The challenge of this site is to cover exposed hydrophobic side chains while also accommodating the charged and polar groups around them. It lies on the AbiEi antitoxin C-terminal domain-containing protein from Candidatus Dojkabacteria, and the binder is a 73-residue miniprotein. All structures and effects on binding described here come from computational prediction, and none has been measured.

Target sequence: MKYIDIQNNLRNLGVFTLNDIRMLDPDFREPALNDWLNNGWIKRIRRFWYADSSFNPEGYDYFFIANKIYSPSYISLESALSHYGFIPETTLQITSVSTRKTNLFDTQFGVFSYQSIKNNLYFGYEVIENNDRPFTLATPEKAILDYLYLHSEITGIEDLKGLRFNREIINSVVGKEKFNTYLNQFDNLELNNRYNILQEYLNA

Starting binder: MYDYEEVFEKFSKELSEKQTEKLKRRIMFRPPLLKYPQEQYLKENPNATYEEFEQYMRQLFKILLQPIDDDDD

Computed backbone of the complex, before any changes:
């Protein structure tokens, strides 16, 4: 099967693997994939993940990429905090949480990082529509809690100063019913201590 | 009318919970991933029996369960 025969189908996936190609051609052989790369018809995102050469992600397409190339995962941490307006800066890295090992991919589309979390803490995310490229994203509550949980360097107010939290926006979320429900589900003393530090920061 | 969703329900009963979750993750939000091969198969095999269609779709689900990378669960 020639690339031109399946190009539109692969473009509609956005990003794809050898397994995805084999869905259209079960007998597809890996040497042909290398030919497509050498011809410039497809490009590599990271090991095992490809896109058509015309793939040009914009805006939230980067969250879709992050969600696909290392699964299971959801957008959280700084990328989610920025998305909700809790912090003023747009991150250059796309930050995610995963039940897989902590990892990072430096790609032509940017840097994608993943922090490992225990299976029982893999909750509090939602599917967000983005045309044909949806993604999973932590809720506002879970984005804050994931950040506090995974940042053991937070031992005092000074450790939060650099983030420049928007007090009005973050106060609309912390301490509410859903936030407290998720906090209690972590059942974690160190997280509660860091939340106390955050509350002290917000009141200062 | 032949439908890969019916085959998915039957096939998933044969899987462990871990395999079922992996398969769901790989097809979630990518309906063209299964819809296109189904359409292609039926176009190329207009006289296929349901059993032949089912075996074809089961083959595709097995392909989707294959590891993508070295540490893929």
């Amino acid at each position: 099967m020639k690339y031109i025969d399946i190009q539109n189908n692969l473009r509609n996936l956005g990003v794809f693997t050898l397994n995805d190609i084999r869905m259209l051609d079960p007998d597809f052989r890996e040497p042909a994939l290398n030919d497509w790369l050498n011809n410039g018809w497809i490009k590599r995102i990271r090991r095992f993940w490809y896109a058509d050469s015309s793939f040009n992600p914009e805006g939230y397409d980067y969250f879709f990429i992050a969600n696909k190339i290392y699964s299971p995962s959801y957008i959280s941490l700084e990328s989610a905090l920025s998305h909700y307006g809790f912090i003023p800066e747009t991150t250059l890295q796309i930050t995610s949480v995963s039940t897989r090992k902590t990892n990072l991919f430096d790609t032509q589309f940017g840097v994608f990082s993943y922090q490992s979390i225990k299976n029982n803490l893999y909750f509090g995310y939602e599917v967000i529509e983005n045309n044909d490229r949806p993604f999973t994203l932590a809720t506002p509550e879970k984005a804050i809690l994931d950040y506090l949980y995974l940042h053991s360097e937070i031992t005092g107010i000074e450790d939060l100063k650099g983030l420049r939290f928007n007090r009005e926006i973050i106060n609309s979320v912390v301490g509410k019913e859903k936030f407290n429900t998720y906090l209690n589900q972590f059942d974690n003393l160190e997280l509660n201590n860091r939340y106390n530090i955050l509350q002290e920061y917000l009141n200062a | 009318m032949y439908d890969y969703e019916e085959v998915f329900e039957k096939f998933s009963k044969e899987l462990s919970e871990k395999q079922t979750e992996k398969l769901k993750r790989r097809i979630m939000f990518r309906p063209p991933l299964l819809k296109y091969p189904q359409e292609q198969y039926l176009k190329e095999n207009p006289n296929a029996t349901y059993e032949e269609f089912e075996q074809y779709m089961r083959q595709l689900f097995k392909i989707l369960l294959q590891p993508i990378d070295d540490d893929d669960d």

The binder's second and third helices meet a nonpolar patch formed by target Leu13, Met23 and Leu24. The second helix also reaches target Lys68, Pro72 and Pro134, while the acidic tail lies against target Arg46, Arg47, Arg100 and Lys101. Each variant is compared with the parent, the best design up to that point, and mutations always refer to the binder.

The first variant is Arg30Gln+Leu33Phe, in the second helix. Arg30 lies against target Leu13 and forms a salt bridge with Asp20, close to the like charge of Lys68; Leu33 touches target Leu13, Asp20 and Met23. Predicted binding is reduced. Phe33 keeps the leucine's partners, but Gln30 only grazes target Asn67, Lys68 and Ser71. The lost salt bridge is a plausible cause, although the two mutations cannot be separated.

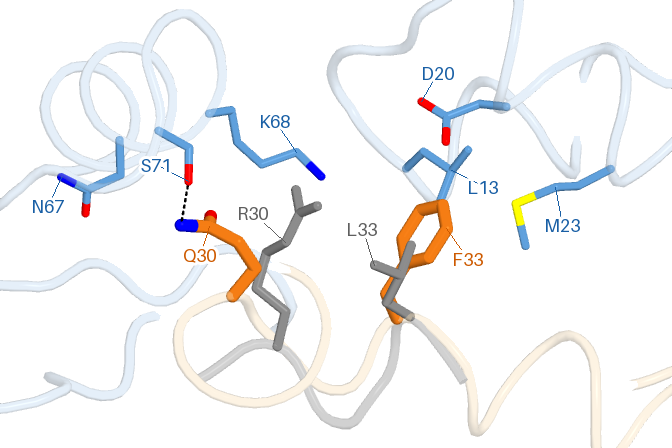
Arg30Gln+Leu33Phe near target Leu13, Asp20, Met23 and Lys68, with the old binder laid onto the new pose, old side chains in gray, new ones in orange and target residues in blue. These views use one predicted model apiece and draw its polar contacts as dashes; some don't hold up in repeat predictions, and the text doesn't count them.

Gln66Met changes a residue in the loop after the third helix whose backbone hydrogen bonds to target Asn19. This variant is expected to be a much stronger binder, and it becomes the parent. The hydrogen bond persists, and the new contacts appear elsewhere: binder Phe29 moves from target Val127 to Phe64 and Asn67, and binder Met28 takes over Val127. A nonpolar side chain may settle the loop and so reseat the binder, but the local contacts do not explain the gain.

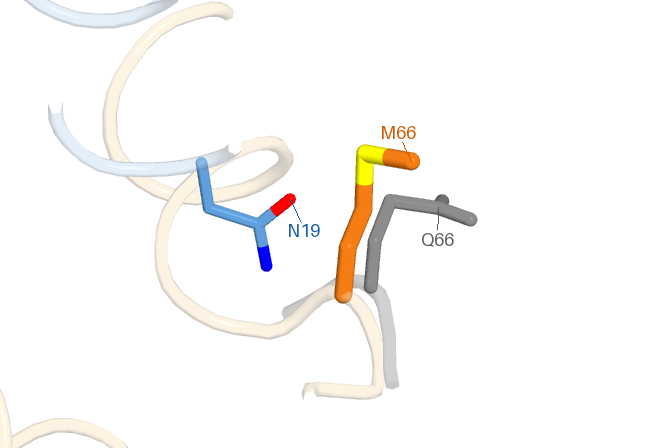
Gln66Met beside target Asn19.

Arg30Ser shortens the arginine that pairs with target Asp20 and now rests against both Leu13 and Lys68. It scores far below the parent. Ser30 hydrogen bonds to target Lys68, and binder Arg26 picks up a salt bridge to Asp20, while binder Phe29 loses target Phe64. The substitute bridge apparently cannot replace a residue that supplies both a charge and a long aliphatic stem to cover target Leu13.

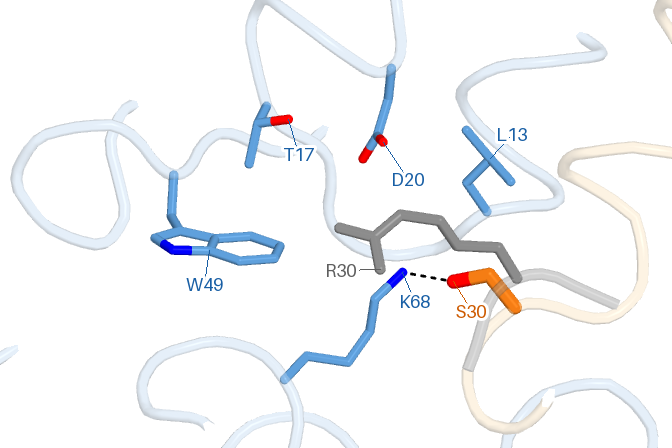
Arg30Ser with target Leu13, Thr17, Asp20, Trp49 and Lys68.

In the loop, Pro67Ala replaces a proline whose backbone hydrogen bonds to target Asn19. The mutation is expected to reduce affinity sharply, and the variant cannot be placed reliably on the target. Alanine has the same backbone carbonyl, so the likelier loss is the proline ring's restraint on the loop's shape.

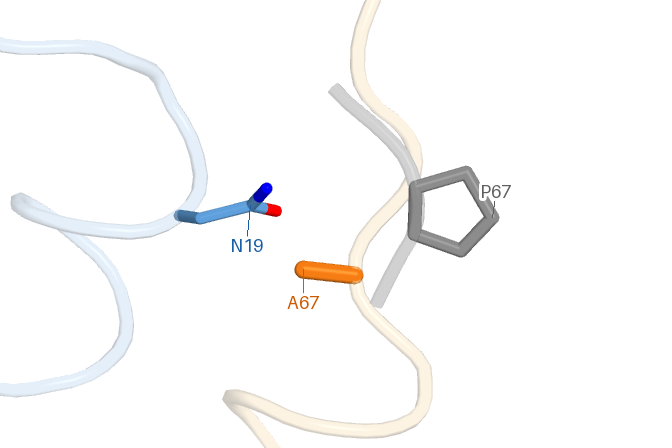
Pro67Ala beside target Asn19.

Next along the loop, Ile68Tyr alters a side chain lying against target Thr17 and Trp49. Predicted binding is greatly reduced. Tyr68 keeps both partners and adds target Asn19, so lost contacts are not the explanation. This spot may suit a compact, branched hydrophobe better than a long ring with a polar tip.

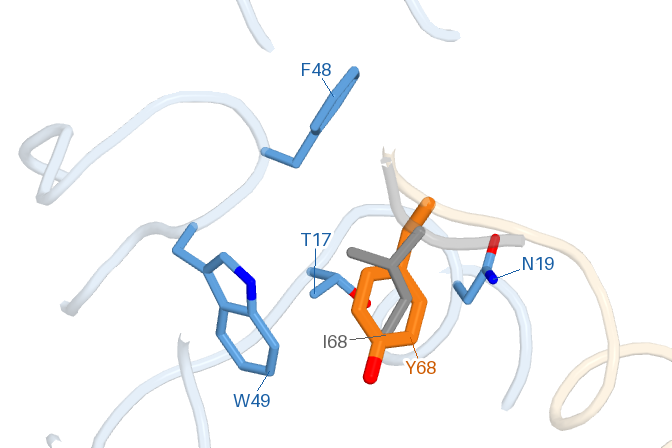
Ile68Tyr with target Thr17, Asn19, Phe48 and Trp49.

Gln59Lys adds a positive charge in the third helix, where the glutamine has no consistent contact with the target. The result is expected to be a much weaker binder. Lys59 merely brushes target Pro26, but binder Phe29 slips from target Phe64 and Asn67 back to Val127, displacing binder Met28. This undoes the rearrangement seen with Gln66Met and may account for the loss, though its link to position 59 is unclear.

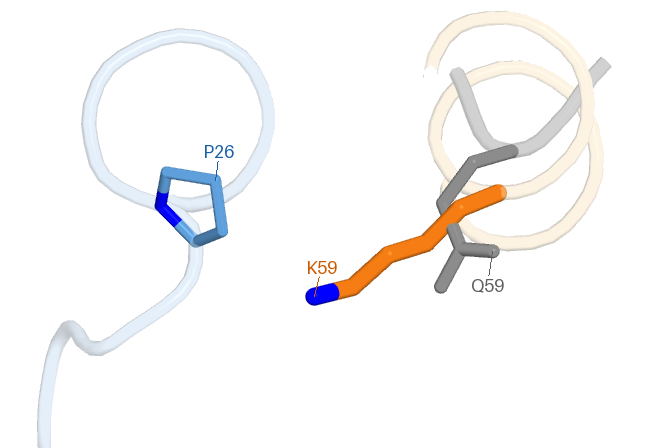
Gln59Lys near target Pro26.

Arg25Lys+Pro31Glu changes two residues of the second helix. Arg25 hydrogen bonds to target Ser71 and lies against Pro72, and Pro31 touches target Asp132. The variant scores far below the parent and yields no dependable model of the complex. Lysine lacks arginine's flat, multidentate head, and glutamate could be repelled by target Asp132; either or both may be responsible.

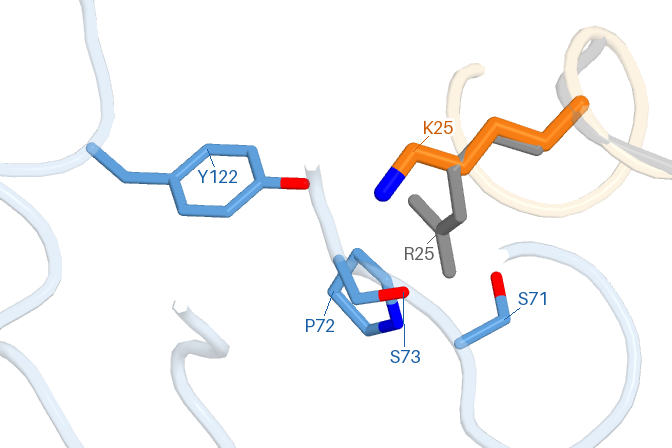
Arg25Lys with target Ser71, Pro72, Ser73 and Tyr122, the variant laid onto the earlier design's pose.

Arg25Tyr puts an aromatic ring in place of the same arginine, next to target Ser71 and Pro72. A large drop in affinity is expected. Tyr25 touches both residues and hydrogen bonds to the target backbone at Asn67 and Ser73, yet binder Arg30 loses target Leu13 and binder Pro31 loses target Asp132. Accommodating the rigid ring may pull the rest of the helix out of position.

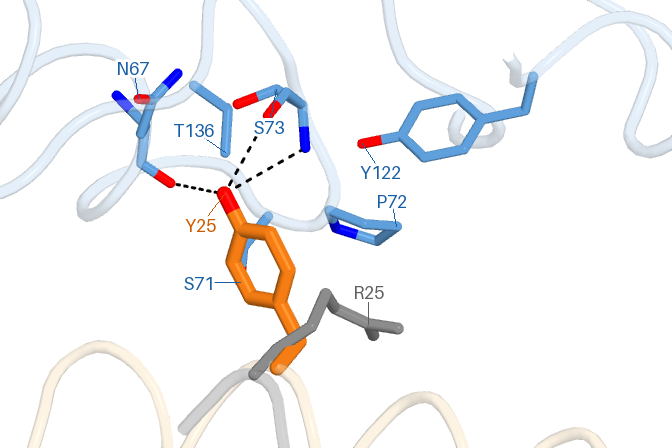
Arg25Tyr with target Asn67, Ser71, Pro72, Ser73, Tyr122 and Thr136.

Arg25Lys+Leu33Val again replaces the arginine at target Ser71 and Pro72, and also shortens the leucine that spans target Leu13, Met23 and Leu24. Predicted binding is severely reduced, with no trustworthy placement of the binder. Valine has less reach and is less favorable in a helix, which could matter at this patch. However, both variants containing Arg25Lys behave alike, so the lysine might be enough to explain the result.

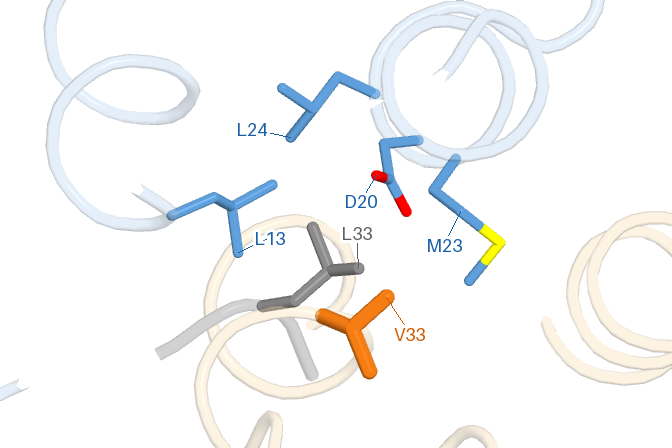
Leu33Val with target Leu13, Asp20, Met23 and Leu24.

Met66Lys introduces a charge at the loop position whose backbone bonds to target Asn19. It scores well below the parent, by a wide margin. The hydrogen bond survives, but binder Phe29 returns from target Phe64 and Asn67 to Val127, and binder Met28 loses that contact. Lysine is roughly as long as methionine, which suggests that nonpolar character matters more here than length.

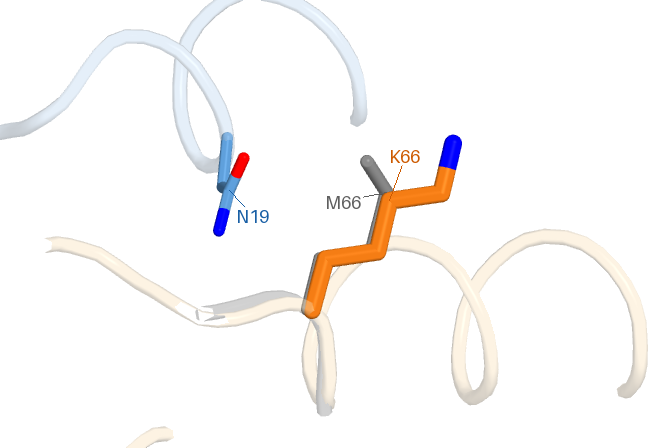
Met66Lys beside target Asn19.

Met66Asn places a short, neutral amide at the same position beside target Asn19. This variant is expected to be a far weaker binder. Asn66 makes no lasting contact and the binder shifts, separating its Pro31, Leu34 and Ile68 from target Asp132, Met23 and Thr17, respectively. A new salt bridge from binder Asp71 to target Arg46 evidently does not compensate. Methionine thus outranks glutamine, lysine and asparagine, consistent with a hydrophobic role in organizing the loop.

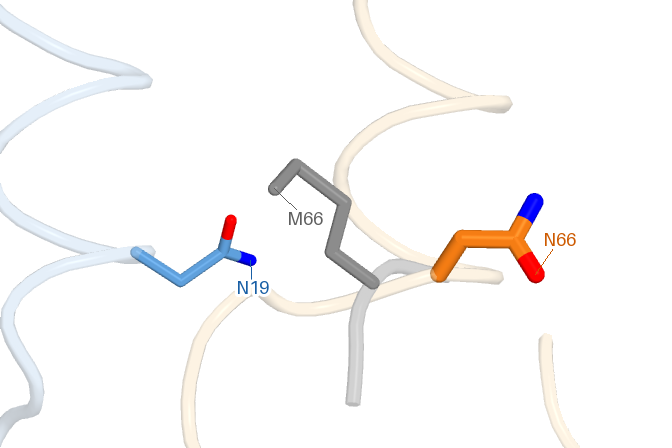
Met66Asn beside target Asn19.

Pro37Leu+Asp71Gly combines mutations in the second helix and the tail. Pro37 makes only marginal contact with target Met23, while Asp71 forms a salt bridge with target Lys101. The pair is expected to enhance affinity, and both mutations are carried forward. Leu37 rests against target Met23 and Leu24, whereas Gly71 gives up the salt bridge and just skims target Arg100. Fuller coverage of the nonpolar patch is a reasonable explanation, but a more flexible tail could also contribute, and neither mutation is tested alone.

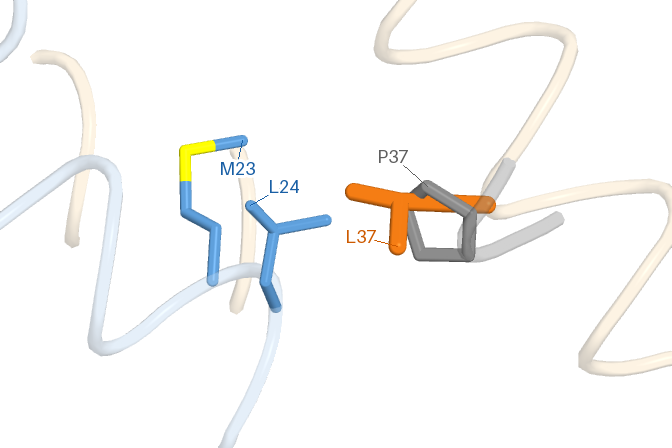
Pro37Leu with target Met23 and Leu24.

Arg25Glu reverses the charge of the residue that hydrogen bonds to target Ser71 and touches Pro72. Predicted binding is reduced. Glu25 reproduces both interactions, so the contacts do not explain the difference. Together with the tyrosine and lysine variants, it suggests a preference for arginine's particular combination of reach, shape and charge.

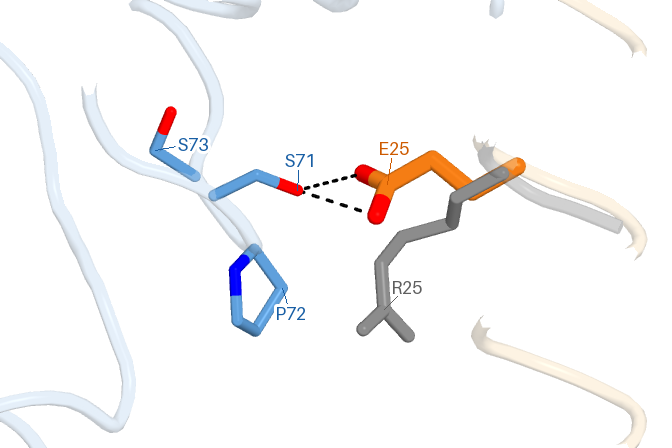
Arg25Glu with target Ser71, Pro72 and Ser73.

Phe29Val removes a ring in the second helix that sits among target Phe64, Asn67, Lys68 and Pro134; the residue also makes a backbone hydrogen bond to Lys68. The variant scores far below the parent, and its position on the target is uncertain. Valine is probably too small to span these residues, leaving the helix without a major anchor.

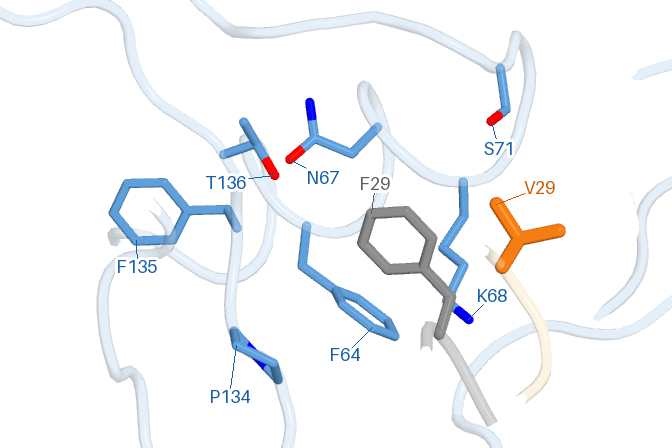
Phe29Val with surrounding target residues, including Phe64, Asn67, Lys68 and Pro134.

Pro31Thr replaces the proline that now lies against target Asp132 and Pro134. Predicted binding is improved, and this variant becomes the parent. Thr31 has no persistent target contact, although binder Leu33 gains one with target Asn9. The benefit is presumably indirect: removing one of two consecutive prolines may let the helix settle more comfortably.

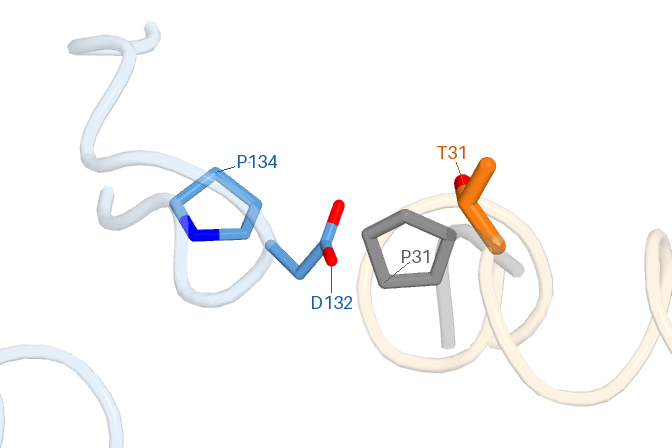
Pro31Thr near target Asp132 and Pro134.

On either side of that threonine, Arg30Pro+Pro32Phe replaces the arginine that covers target Leu13 and pairs with Asp20, and the proline that touches target Asp132. Together they are expected to reduce affinity greatly. Pro30 retains only target Leu13, Phe32 lies against target Asn12 and Leu13, and binder Phe29 loses target Phe64 and Asn67. The missing salt bridge fits the other substitutions of Arg30, but relocating a proline may also distort the helix, so the loss cannot be assigned to one mutation.

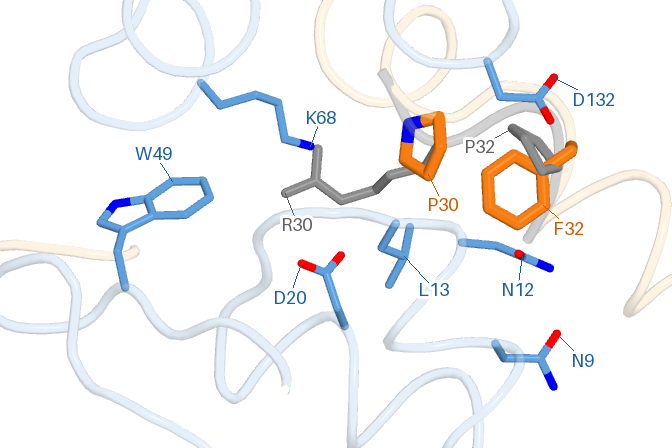
Arg30Pro+Pro32Phe with target residues including Asn12, Leu13, Asp20, Lys68 and Asp132.

Asp70His removes a negative charge from the tail, at a residue now in only glancing contact with target Arg47. Predicted binding is essentially unchanged, and the parent is retained. His70 is just as loosely associated with that arginine, suggesting that the position contributes little.

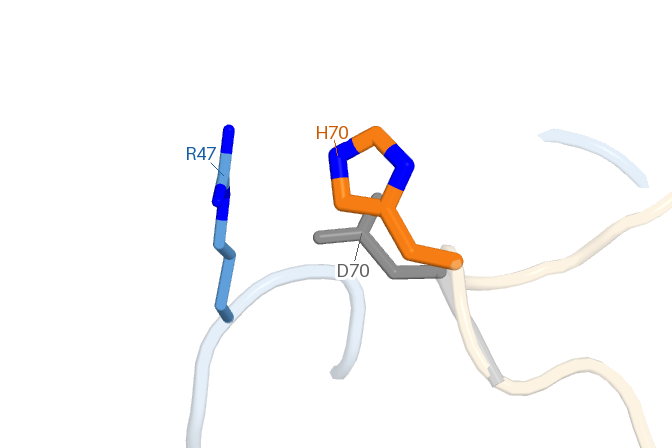
Asp70His near target Arg47.

The best design carries Pro31Thr+Pro37Leu+Gln66Met+Asp71Gly. It is expected to be a much stronger binder than the starting design, and its interface is modelled with confidence.

Final binder: MYDYEEVFEKFSKELSEKQTEKLKRRIMFRTPLLKYLQEQYLKENPNATYEEFEQYMRQLFKILLMPIDDGDD

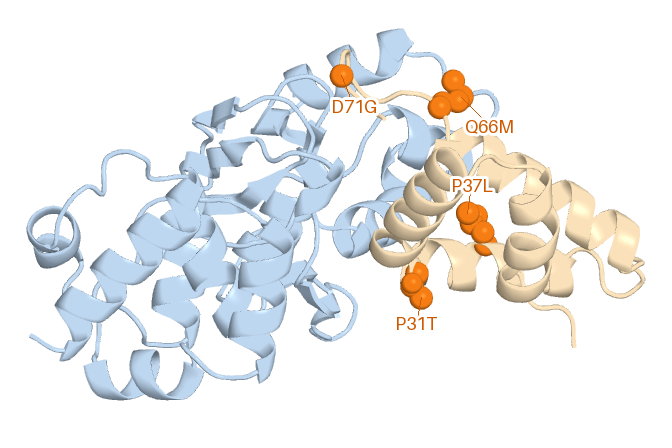
The final complex, with the target in pale blue, the binder in pale orange and side chains that differ from the start as orange spheres.

The predictions favor a binder that anchors its second helix with a large aromatic residue at position 29, among target Phe64, Asn67, Lys68 and Pro134. They favor arginine at binder position 30, to cover target Leu13 and pair with Asp20, and at position 25, against target Ser71 and Pro72. Target Met23 gathers binder leucines 33, 34, 37, 60 and 64 and Ile63, an aliphatic cluster that also reaches target Leu13 and Leu24, although these residues are not tested individually. Threonine is preferred to proline at binder position 31.

In the binder's loop, the predictions favor nonpolar Met66 with its backbone bonded to target Asn19, a restraining Pro67, and a compact Ile68 against target Thr17 and Trp49. Binder Asp69, never mutated, keeps its salt bridges to target Arg46 and Arg100, while the charges at positions 70 and 71 appear dispensable. The changes to avoid are shrinking Phe29, replacing either arginine or Pro67, and placing a polar residue at 66, tyrosine at 68 or lysine at 59. Extra local contacts alone do not ensure better predicted binding, especially when they come at the cost of those made by Phe29 and Arg30.